Interviewer: The target is an ACB domain-containing protein from bacteria: MSDLQARFDQAQIDVKGLSERPANMTLLRLYALYKQGAEGDAHGDKPGFTDIVGRYKFEAWEGLKGTLQDEAKQKYIDLVEELKSGATT

The starting nanobody, numbered sequentially rather than by an antibody scheme, is: EVQLLESGGGEVQPGGSLRLSCAASGFTLSDYPMSWYRQAPGKQREWVSTIMPSGEIDYAESVKGRFTISRDNAKNTLYLQMSSLRAEDTAVYYCAKFNDIFGLLSEPQYFYWGQGTLVTVKP

The predicted pose of the binder on its target:
């Protein structure tokens, strides 16, 4: 697991070095995969409608419920690699 | 480019009903929080209702039980069904797309707004 964790950590650094800003929906997916990988299924109080940014992000994280932490880490890595290669935006 | 085109406003008697529509283009409406706001003359713009991508909905207390937000994802259109209208509901109604997910550098506004549609409830 240290290999997967090391790659997950490196992907977090790599995403900051992208030459072009990812599309907003891709940024949301990166956020959700990061949270699922780091913390597992969504937990804590869901933000109310007075914090629509927080609620939107929380709902994206909730959408990954049941994804194993290691699976989410791998998906995060894969998405960052696609962004680096230009295979996605 | 993002476009929001409101329609369905008009003049109505107290107790009447209207259905507002907001045709969206340039994005998939169901991927974003979508809201209705309104602004009466001389007042600040106030929140009316929001539907989340998940389908979860909330309303301002002043309209609960009288207004229903909905969307038709196949038509990429947001709706506001208004019933039991009152004089205080007179306002310009705006469709709003939540725009700023992460406060990103090129986004000048929290929401994209339509041009609005006027609803007048006669005294």
């Amino acid at each position: 697991m240290s290999d997967l964790q090391a790659r997950f950590d490196q992907a977090q650094i790599d995403v900051k070095g992208l030459s072009e800003r990812p599309a907003n929906m891709t940024l949301l997916r990166l956020y959700a995969l990061y949270k699922q990988g780091a913390e597992g299924d969504a937990h804590g109080d869901k933000p109310g409608f007075t914090d629509i940014v927080g609620r939107y992000k929380f709902e994206a994280w909730e959408g990954l419920k049941g994804t194993l932490q290691d699976e989410a880490k791998q998906k995060y890595i894969d998405l960052v690699e696609e962004l680096k290669s230009g295979a996605t935006t | 480019e993002v476009q929001l085109l409101e329609s369905g406003g008009g003049e109505v008697q107290p107790g009447g009903s209207l259905r507002l529509s907001c045709a969206a283009s340039g994005f998939t409406l169901s991927d974003y929080p979508m809201s209705w706001y309104r602004q009466a003359p001389g007042k600040q713009r106030e929140w009316v209702s929001t539907i989340m991508p998940s389908g979860e909905i909330d309303y301002a207390e002043s309209v609960k039980g009288r207004f229903t937000i909905s969307r038709d994802n196949a038509k990429n259109t947001l709706y506001l069904q208004m019933s039991s209208l009152r004089a205080e509901d007179t306002a310009v109604y705006y469709c709003a797309k939540f725009n700023d997910i992460f406060g990103l550098l090129s986004e000048p506004q929290y929401f994209y707004w339509g041009q609005g549609t006027l609803v007048t409830v006669k005294p």

Where do they meet?

Designer: At a largely helical site. The nanobody's CDR2 covers target Phe49 and Arg55, CDR1 and CDR3 meet target Ile52 and Tyr56, and CDR3 also reaches target Arg21, Asn24 and Leu28. All structures and binding effects here are predictions and may be mistaken.

Interviewer: Take S54Y/E56Q/F98D/Y110N. Binder Ser54 hydrogen-bonds to target Glu59, Glu56 pairs with target Lys46 and Arg55, Phe98 covers target Ile52, Val53 and Tyr56, and Tyr110 has no lasting contact. Which binds more tightly, this variant or the start?

Designer: The start is predicted to, so it remains the reference, our best so far. The variant cannot be placed reliably. Burying a charge at 98 is one possible cause among several.

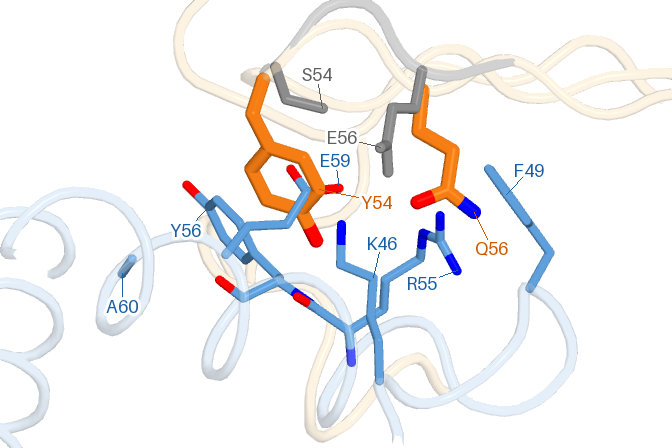
S54Y/E56Q overlaid on the earlier pose near target Arg55 and Glu59, with old side chains gray, new ones orange and target residues blue. The close-ups each come from a single predicted structure, whose polar contacts are dashed; the text goes by what most predictions agree on, which may be fewer bonds.

Interviewer: Y110R alone replaces that uninvolved tyrosine. Is it at least as good as the reference?

Designer: Yes, it is predicted to surpass it, and is kept. Arg110 only grazes target Ile52 and Val53, which hardly explains the gain.

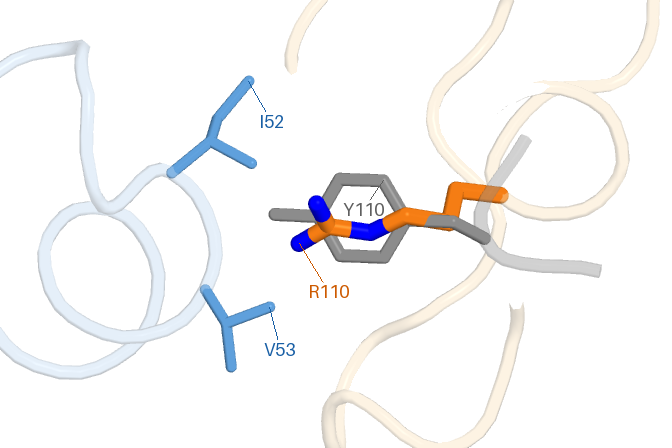
Y110R beside target Ile52 and Val53.

Interviewer: Binder Ile101 now rests against target Asn24 and Leu28. How does I101S affect binding?

Designer: Predicted binding drops sharply, with no dependable pose. In this version of the loop, serine probably cannot replace the lost packing.

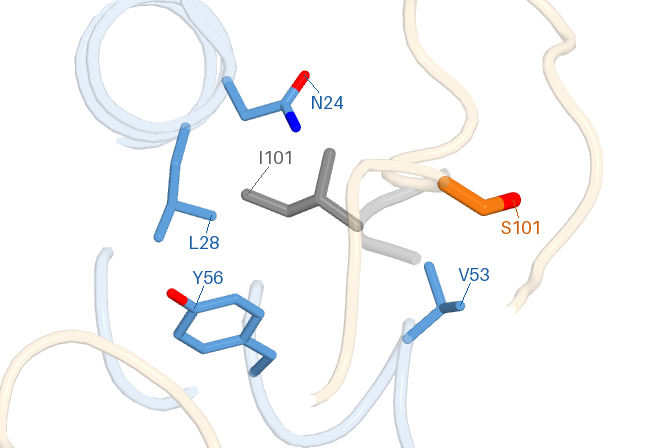
I101S near target Asn24 and Leu28.

Interviewer: D58P replaces an aspartate lying against target Phe49. Which binds better, variant or reference?

Designer: The reference, by a wide predicted margin. No convincing pose emerges; proline may distort the strand that supports this contact.

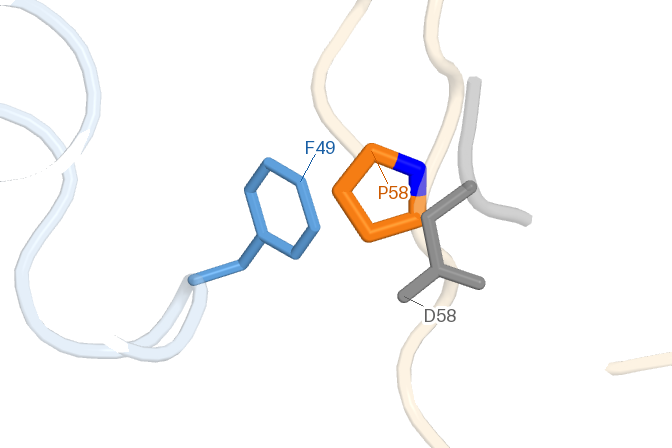
D58P beside target Phe49.

Interviewer: P53D replaces a proline touching target Tyr56. Does it keep up with the reference?

Designer: Yes, it roughly matches it in the prediction, so the reference stays. Asp53 hydrogen-bonds to target Tyr56 and binder Trp47 reaches target Thr50, but lost CDR1 contacts may offset those gains.

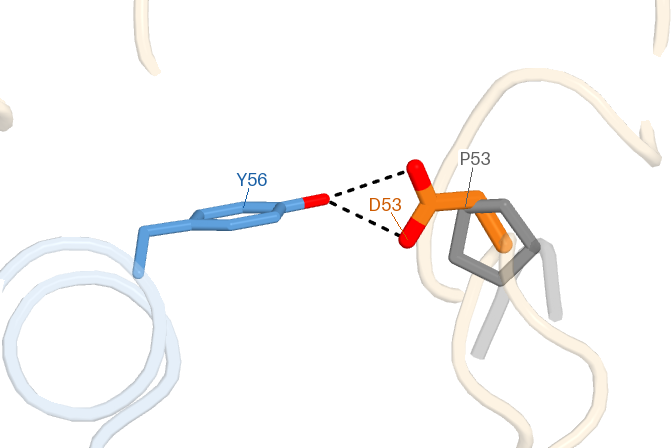
P53D near target Tyr56, with the old binder overlaid on the new pose.

Interviewer: What does D31E/P53A/F98R/G103K do? Binder Asp31, Pro53 and Phe98 all contact target Tyr56, while Gly103 has no regular partner.

Designer: Computed binding weakens greatly, and the pose is uncertain. Arginine may suit the hydrophobic patch under position 98 poorly, though its effect is not isolated.

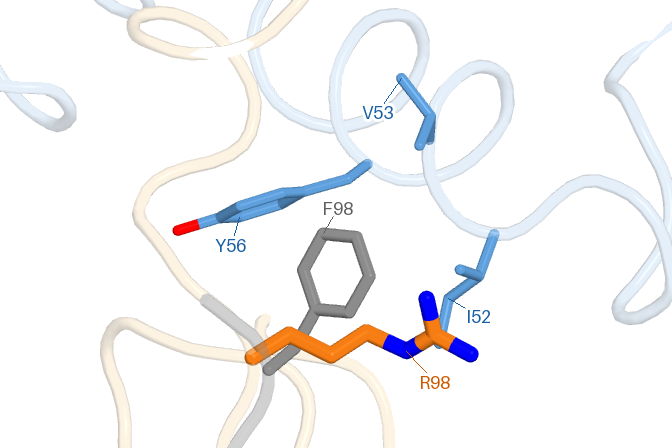
F98R overlaid on the earlier pose near target Ile52, Val53 and Tyr56.

Interviewer: P53D/I101S/G103S changes the proline on target Tyr56, the isoleucine on target Asn24 and Leu28, and that glycine. Which binds more tightly?

Designer: The variant is predicted to, and becomes the reference. The pose shifts: Asp53 hydrogen-bonds to target Tyr56, Ser101 brushes target Asn24, and Ser103 meets target Arg21. I101S was damaging alone, so its partners probably allow a loop arrangement that tolerates it.

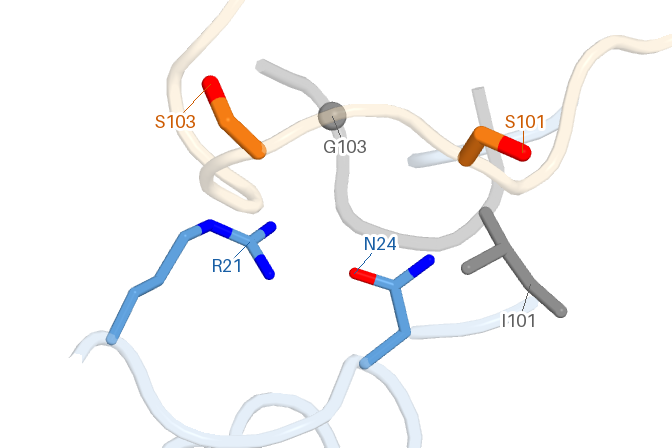
I101S/G103S near target Arg21 and Asn24, with the old binder overlaid on the new pose.

Interviewer: D53T replaces the aspartate now bonded to target Tyr56. Does it clear the bar?

Designer: No, it is predicted to fall far short. Thr53 scarcely reaches that tyrosine, suggesting the hydrogen bond matters in this pose.

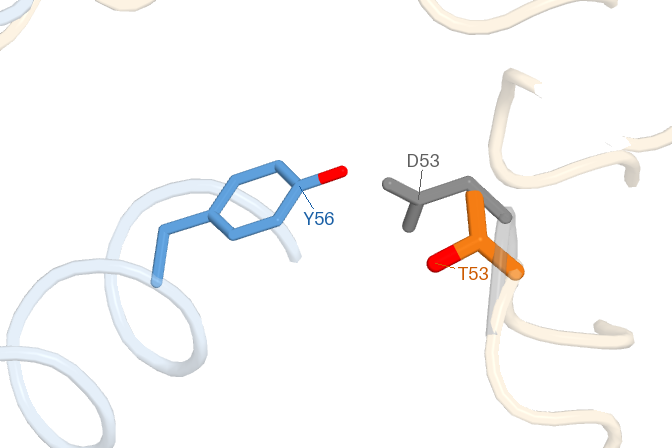
D53T beside target Tyr56.

Interviewer: Binder Glu56 touches target Phe49 and pairs with target Arg55, but lies near the like-charged target Glu59. What is the impact of E56I?

Designer: Modelled binding decreases. Ile56 keeps the phenylalanine contact, and binder Glu107 pairs with target Arg21. Losing the original salt bridge apparently outweighs both that gain and any relief from repulsion.

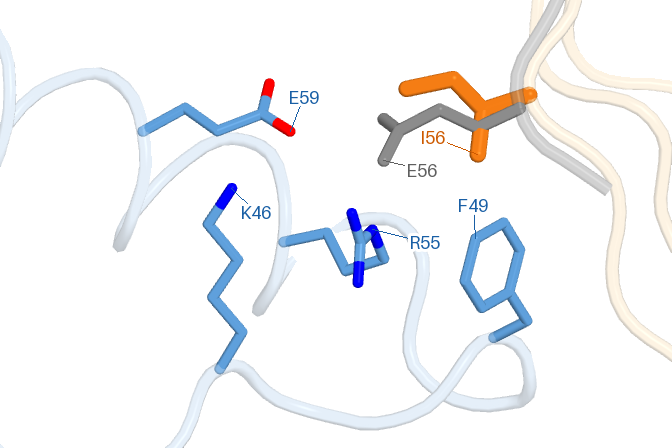
E56I near target Phe49, Arg55 and Glu59.

Interviewer: Consider P33A/F98A/L105I/Q109D. Binder Pro33 and Phe98 cover target Ile52 and Tyr56, Leu105 meets target Leu27, Leu28 and Lys57, and Gln109 bonds to the target backbone. Which design binds better?

Designer: Predictions strongly favor the reference, and leave the variant's placement unresolved. The alanines may remove too much hydrophobic surface, but no single mutation can be blamed.

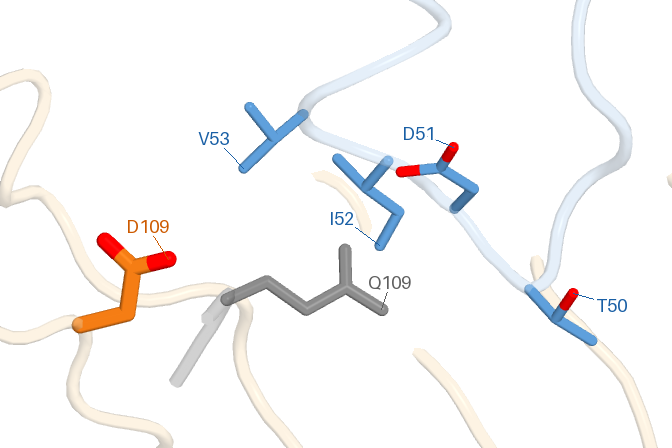
Q109D overlaid on the earlier pose near target Thr50 through Val53.

Interviewer: Binder Phe102 leans on target Asn24 and Val53, with backbone hydrogen bonds to target Arg21 and Asn24. Does F102E measure up?

Designer: Yes, it exceeds the reference in the prediction and is carried forward. Glu102 retains the backbone bond to target Arg21, while binder Leu104 gains target Tyr56 and binder Glu107 pairs with target Lys57. The benefit may come indirectly, through the loop resettling.

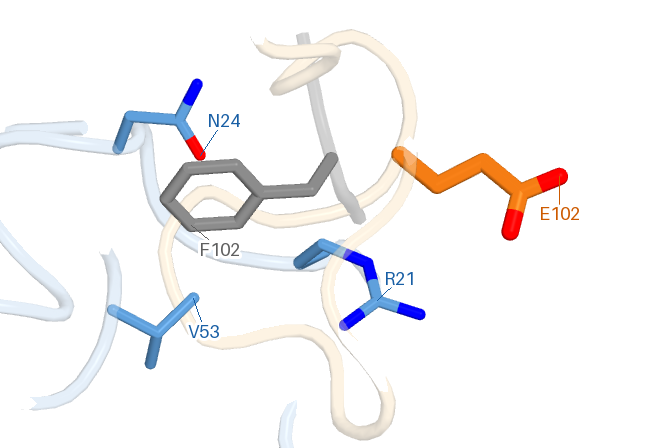
F102E near target Arg21, Asn24 and Val53.

Interviewer: How does D53Y/I57L/D100N change binding? Binder Asp53 hydrogen-bonds to target Tyr56, Ile57 skims target Phe49, and Asp100 bonds to target Asn24.

Designer: Predicted strength falls steeply. Tyr53 still touches target Tyr56 but bonds to target Glu59 instead, Leu57 remains marginal, and Asn100 keeps only the backbone bond. Losing the aspartates' side-chain bonds may be responsible.

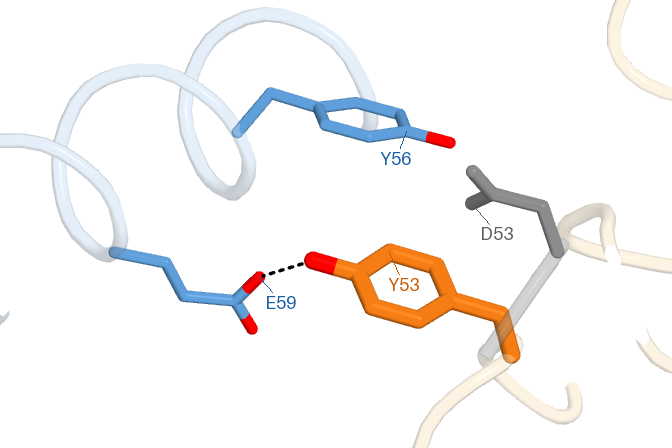
D53Y near target Tyr56 and Glu59.

Interviewer: In N99D/D100L/P108K/Q109D, binder Asn99 and Pro108 start without stable contacts, Asp100 bonds to target Asn24, and Gln109 to the backbone of target Thr50, Ile52 and Val53. Variant or reference?

Designer: The variant is expected to bind more tightly, and takes over. Leu100 lies against target Asn24 and Tyr56, Lys108 grazes target Val53, and Asp99 stays unengaged. Asp109 bonds to the backbone of target Ile52 and Val53 despite nearby target Asp51, and binder Ser101 gains bonds to target Arg21 and Asn24. Added nonpolar packing may help, but the credit belongs to the set.

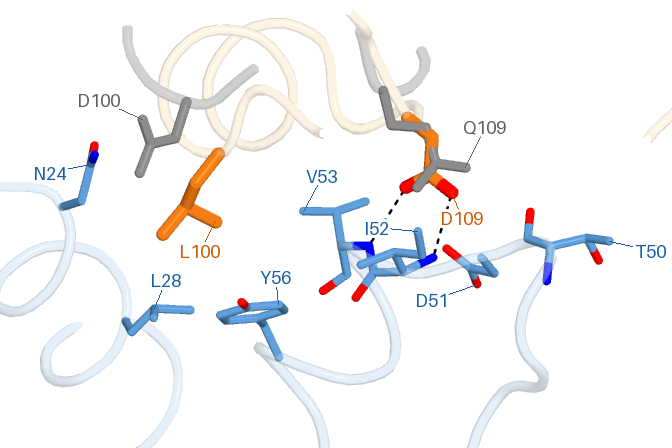
D100L/Q109D near target Asn24, Asp51, Ile52 and Tyr56.

Interviewer: F111I replaces a ring resting on target Ile52. Is it at least as good?

Designer: No, predicted binding is far weaker, without a trustworthy pose. A smaller, branched side chain probably cannot fill the ring's space.

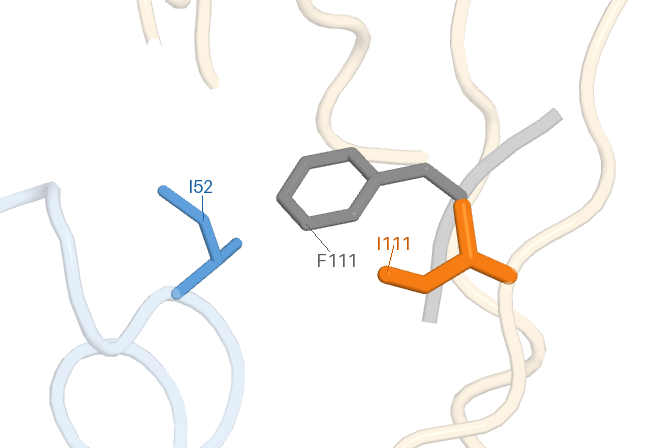
F111I beside target Ile52.

Interviewer: Binder Pro33 sits against target Ile52 and Tyr56. What effect does P33Y have?

Designer: Computed binding declines greatly. Tyr33 meets target Leu28 and Tyr56 in a shifted pose, and binder Trp47, Met52 and Asp53 lose contacts. The bulky ring seems to push CDR2 out of position.

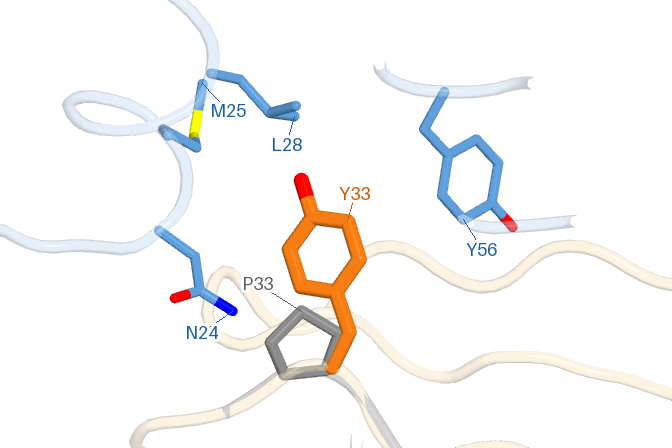
P33Y near target Leu28 and Tyr56, with the old binder overlaid on the new pose.

Interviewer: D109F replaces the aspartate holding the backbone of target Ile52 and Val53. Which binds more tightly?

Designer: The reference, by far, in the prediction. The variant has no clear placement, plausibly because a phenyl ring cannot make those hydrogen bonds.

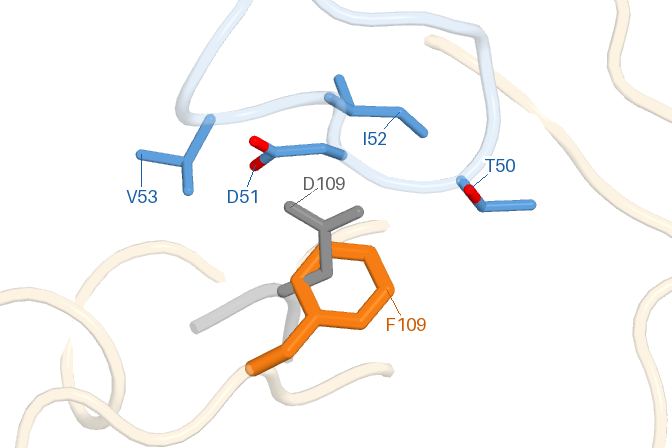
D109F overlaid on the earlier pose near target Thr50 through Val53.

Interviewer: Binder Ser101 hydrogen-bonds to target Arg21 and Asn24. Does S101E meet the standard?

Designer: No, its modelled binding falls short. Glu101 preserves the backbone bond to the arginine but merely touches the asparagine. Serine's short hydroxyl probably fits that partner better.

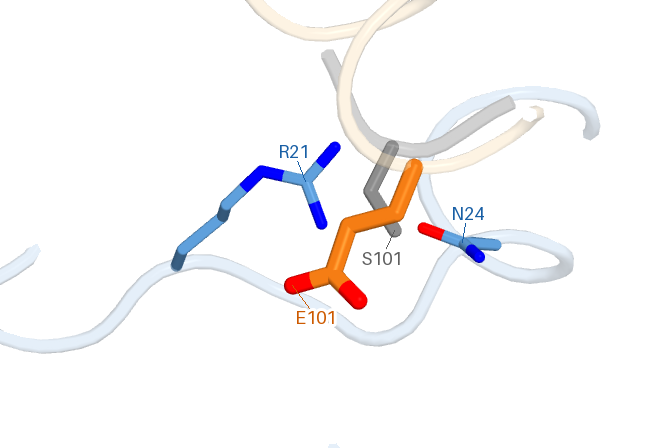
S101E near target Arg21 and Asn24.

Interviewer: What about D109Y, at the aspartate that bonds to the target backbone?

Designer: Predicted binding drops heavily, with no reliable pose. Tyrosine can hydrogen-bond, but its hydroxyl likely sits too far out.

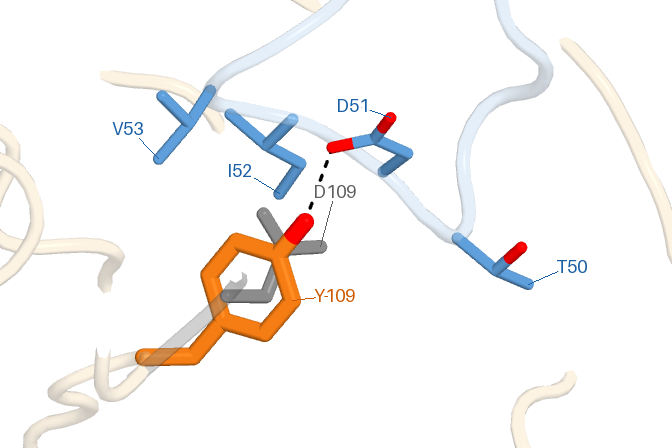
D109Y overlaid on the earlier pose near target Thr50 through Val53.

Interviewer: Compare P33S/S101Y/S103N/D109T with the reference. Binder Pro33 touches target Ile52 and Tyr56, Ser101 bonds to target Arg21 and Asn24, Ser103 meets target Val53, and Asp109 holds the target backbone.

Designer: The reference is predicted to bind much more tightly. The variant's pose is unresolved; several contacts may be disturbed together.

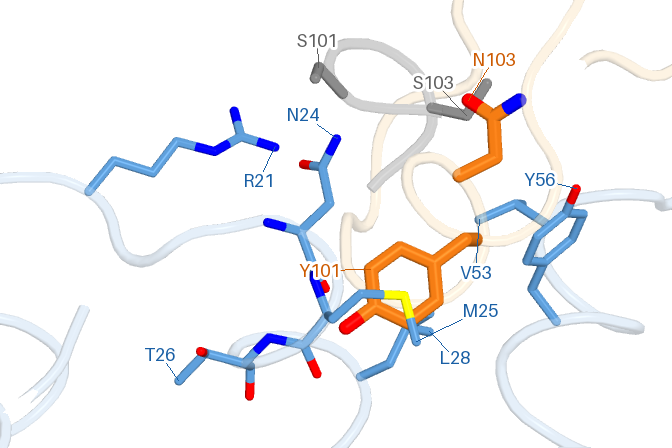
S101Y/S103N overlaid on the earlier pose near target Arg21, Asn24 and Val53.

Interviewer: Which design is best overall?

Designer: The one carrying P53D/N99D/D100L/I101S/F102E/G103S/P108K/Q109D/Y110R, which has a confidently modelled interface and is predicted to bind far better than the start: EVQLLESGGGEVQPGGSLRLSCAASGFTLSDYPMSWYRQAPGKQREWVSTIMDSGEIDYAESVKGRFTISRDNAKNTLYLQMSSLRAEDTAVYYCAKFDLSESLLSEKDRFYWGQGTLVTVKP

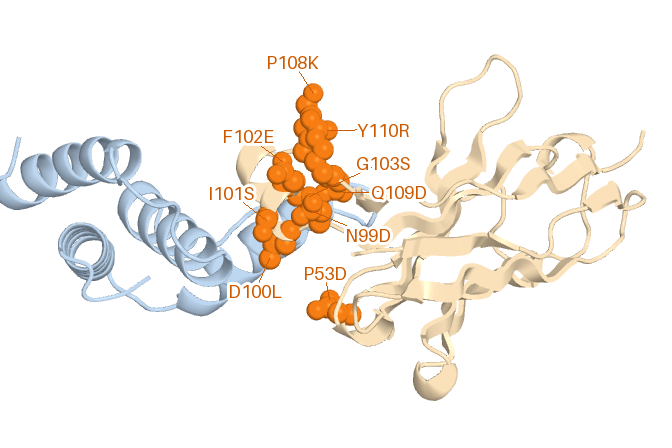
The final complex, with the target pale blue, the binder pale orange and side chains that differ from the start as orange spheres.

Interviewer: What does this target want from a binder?

Designer: The predictions favor close-fitting nonpolar cover for target Phe49, Ile52, Val53 and Tyr56, supplied by binder Pro33, Trp47, Met52, Phe98, Leu100 and Phe111, with Leu104 extending to target Leu27 and Leu28. Around that, they favor well-placed polar groups: binder Asp53 for target Tyr56, Ser101 for target Asn24, Asp109 for the target backbone, and Glu56 for target Arg55.

On the binder, they disfavor aromatic bulk at 33 or 109, proline at 58, threonine at 53, glutamate at 101 and isoleucine at 56 or 111. Replacing Phe98 also looks risky, though it only changes alongside other residues. Context matters too: serine at 101 is favored with Asp53 and Ser103, but not on its own.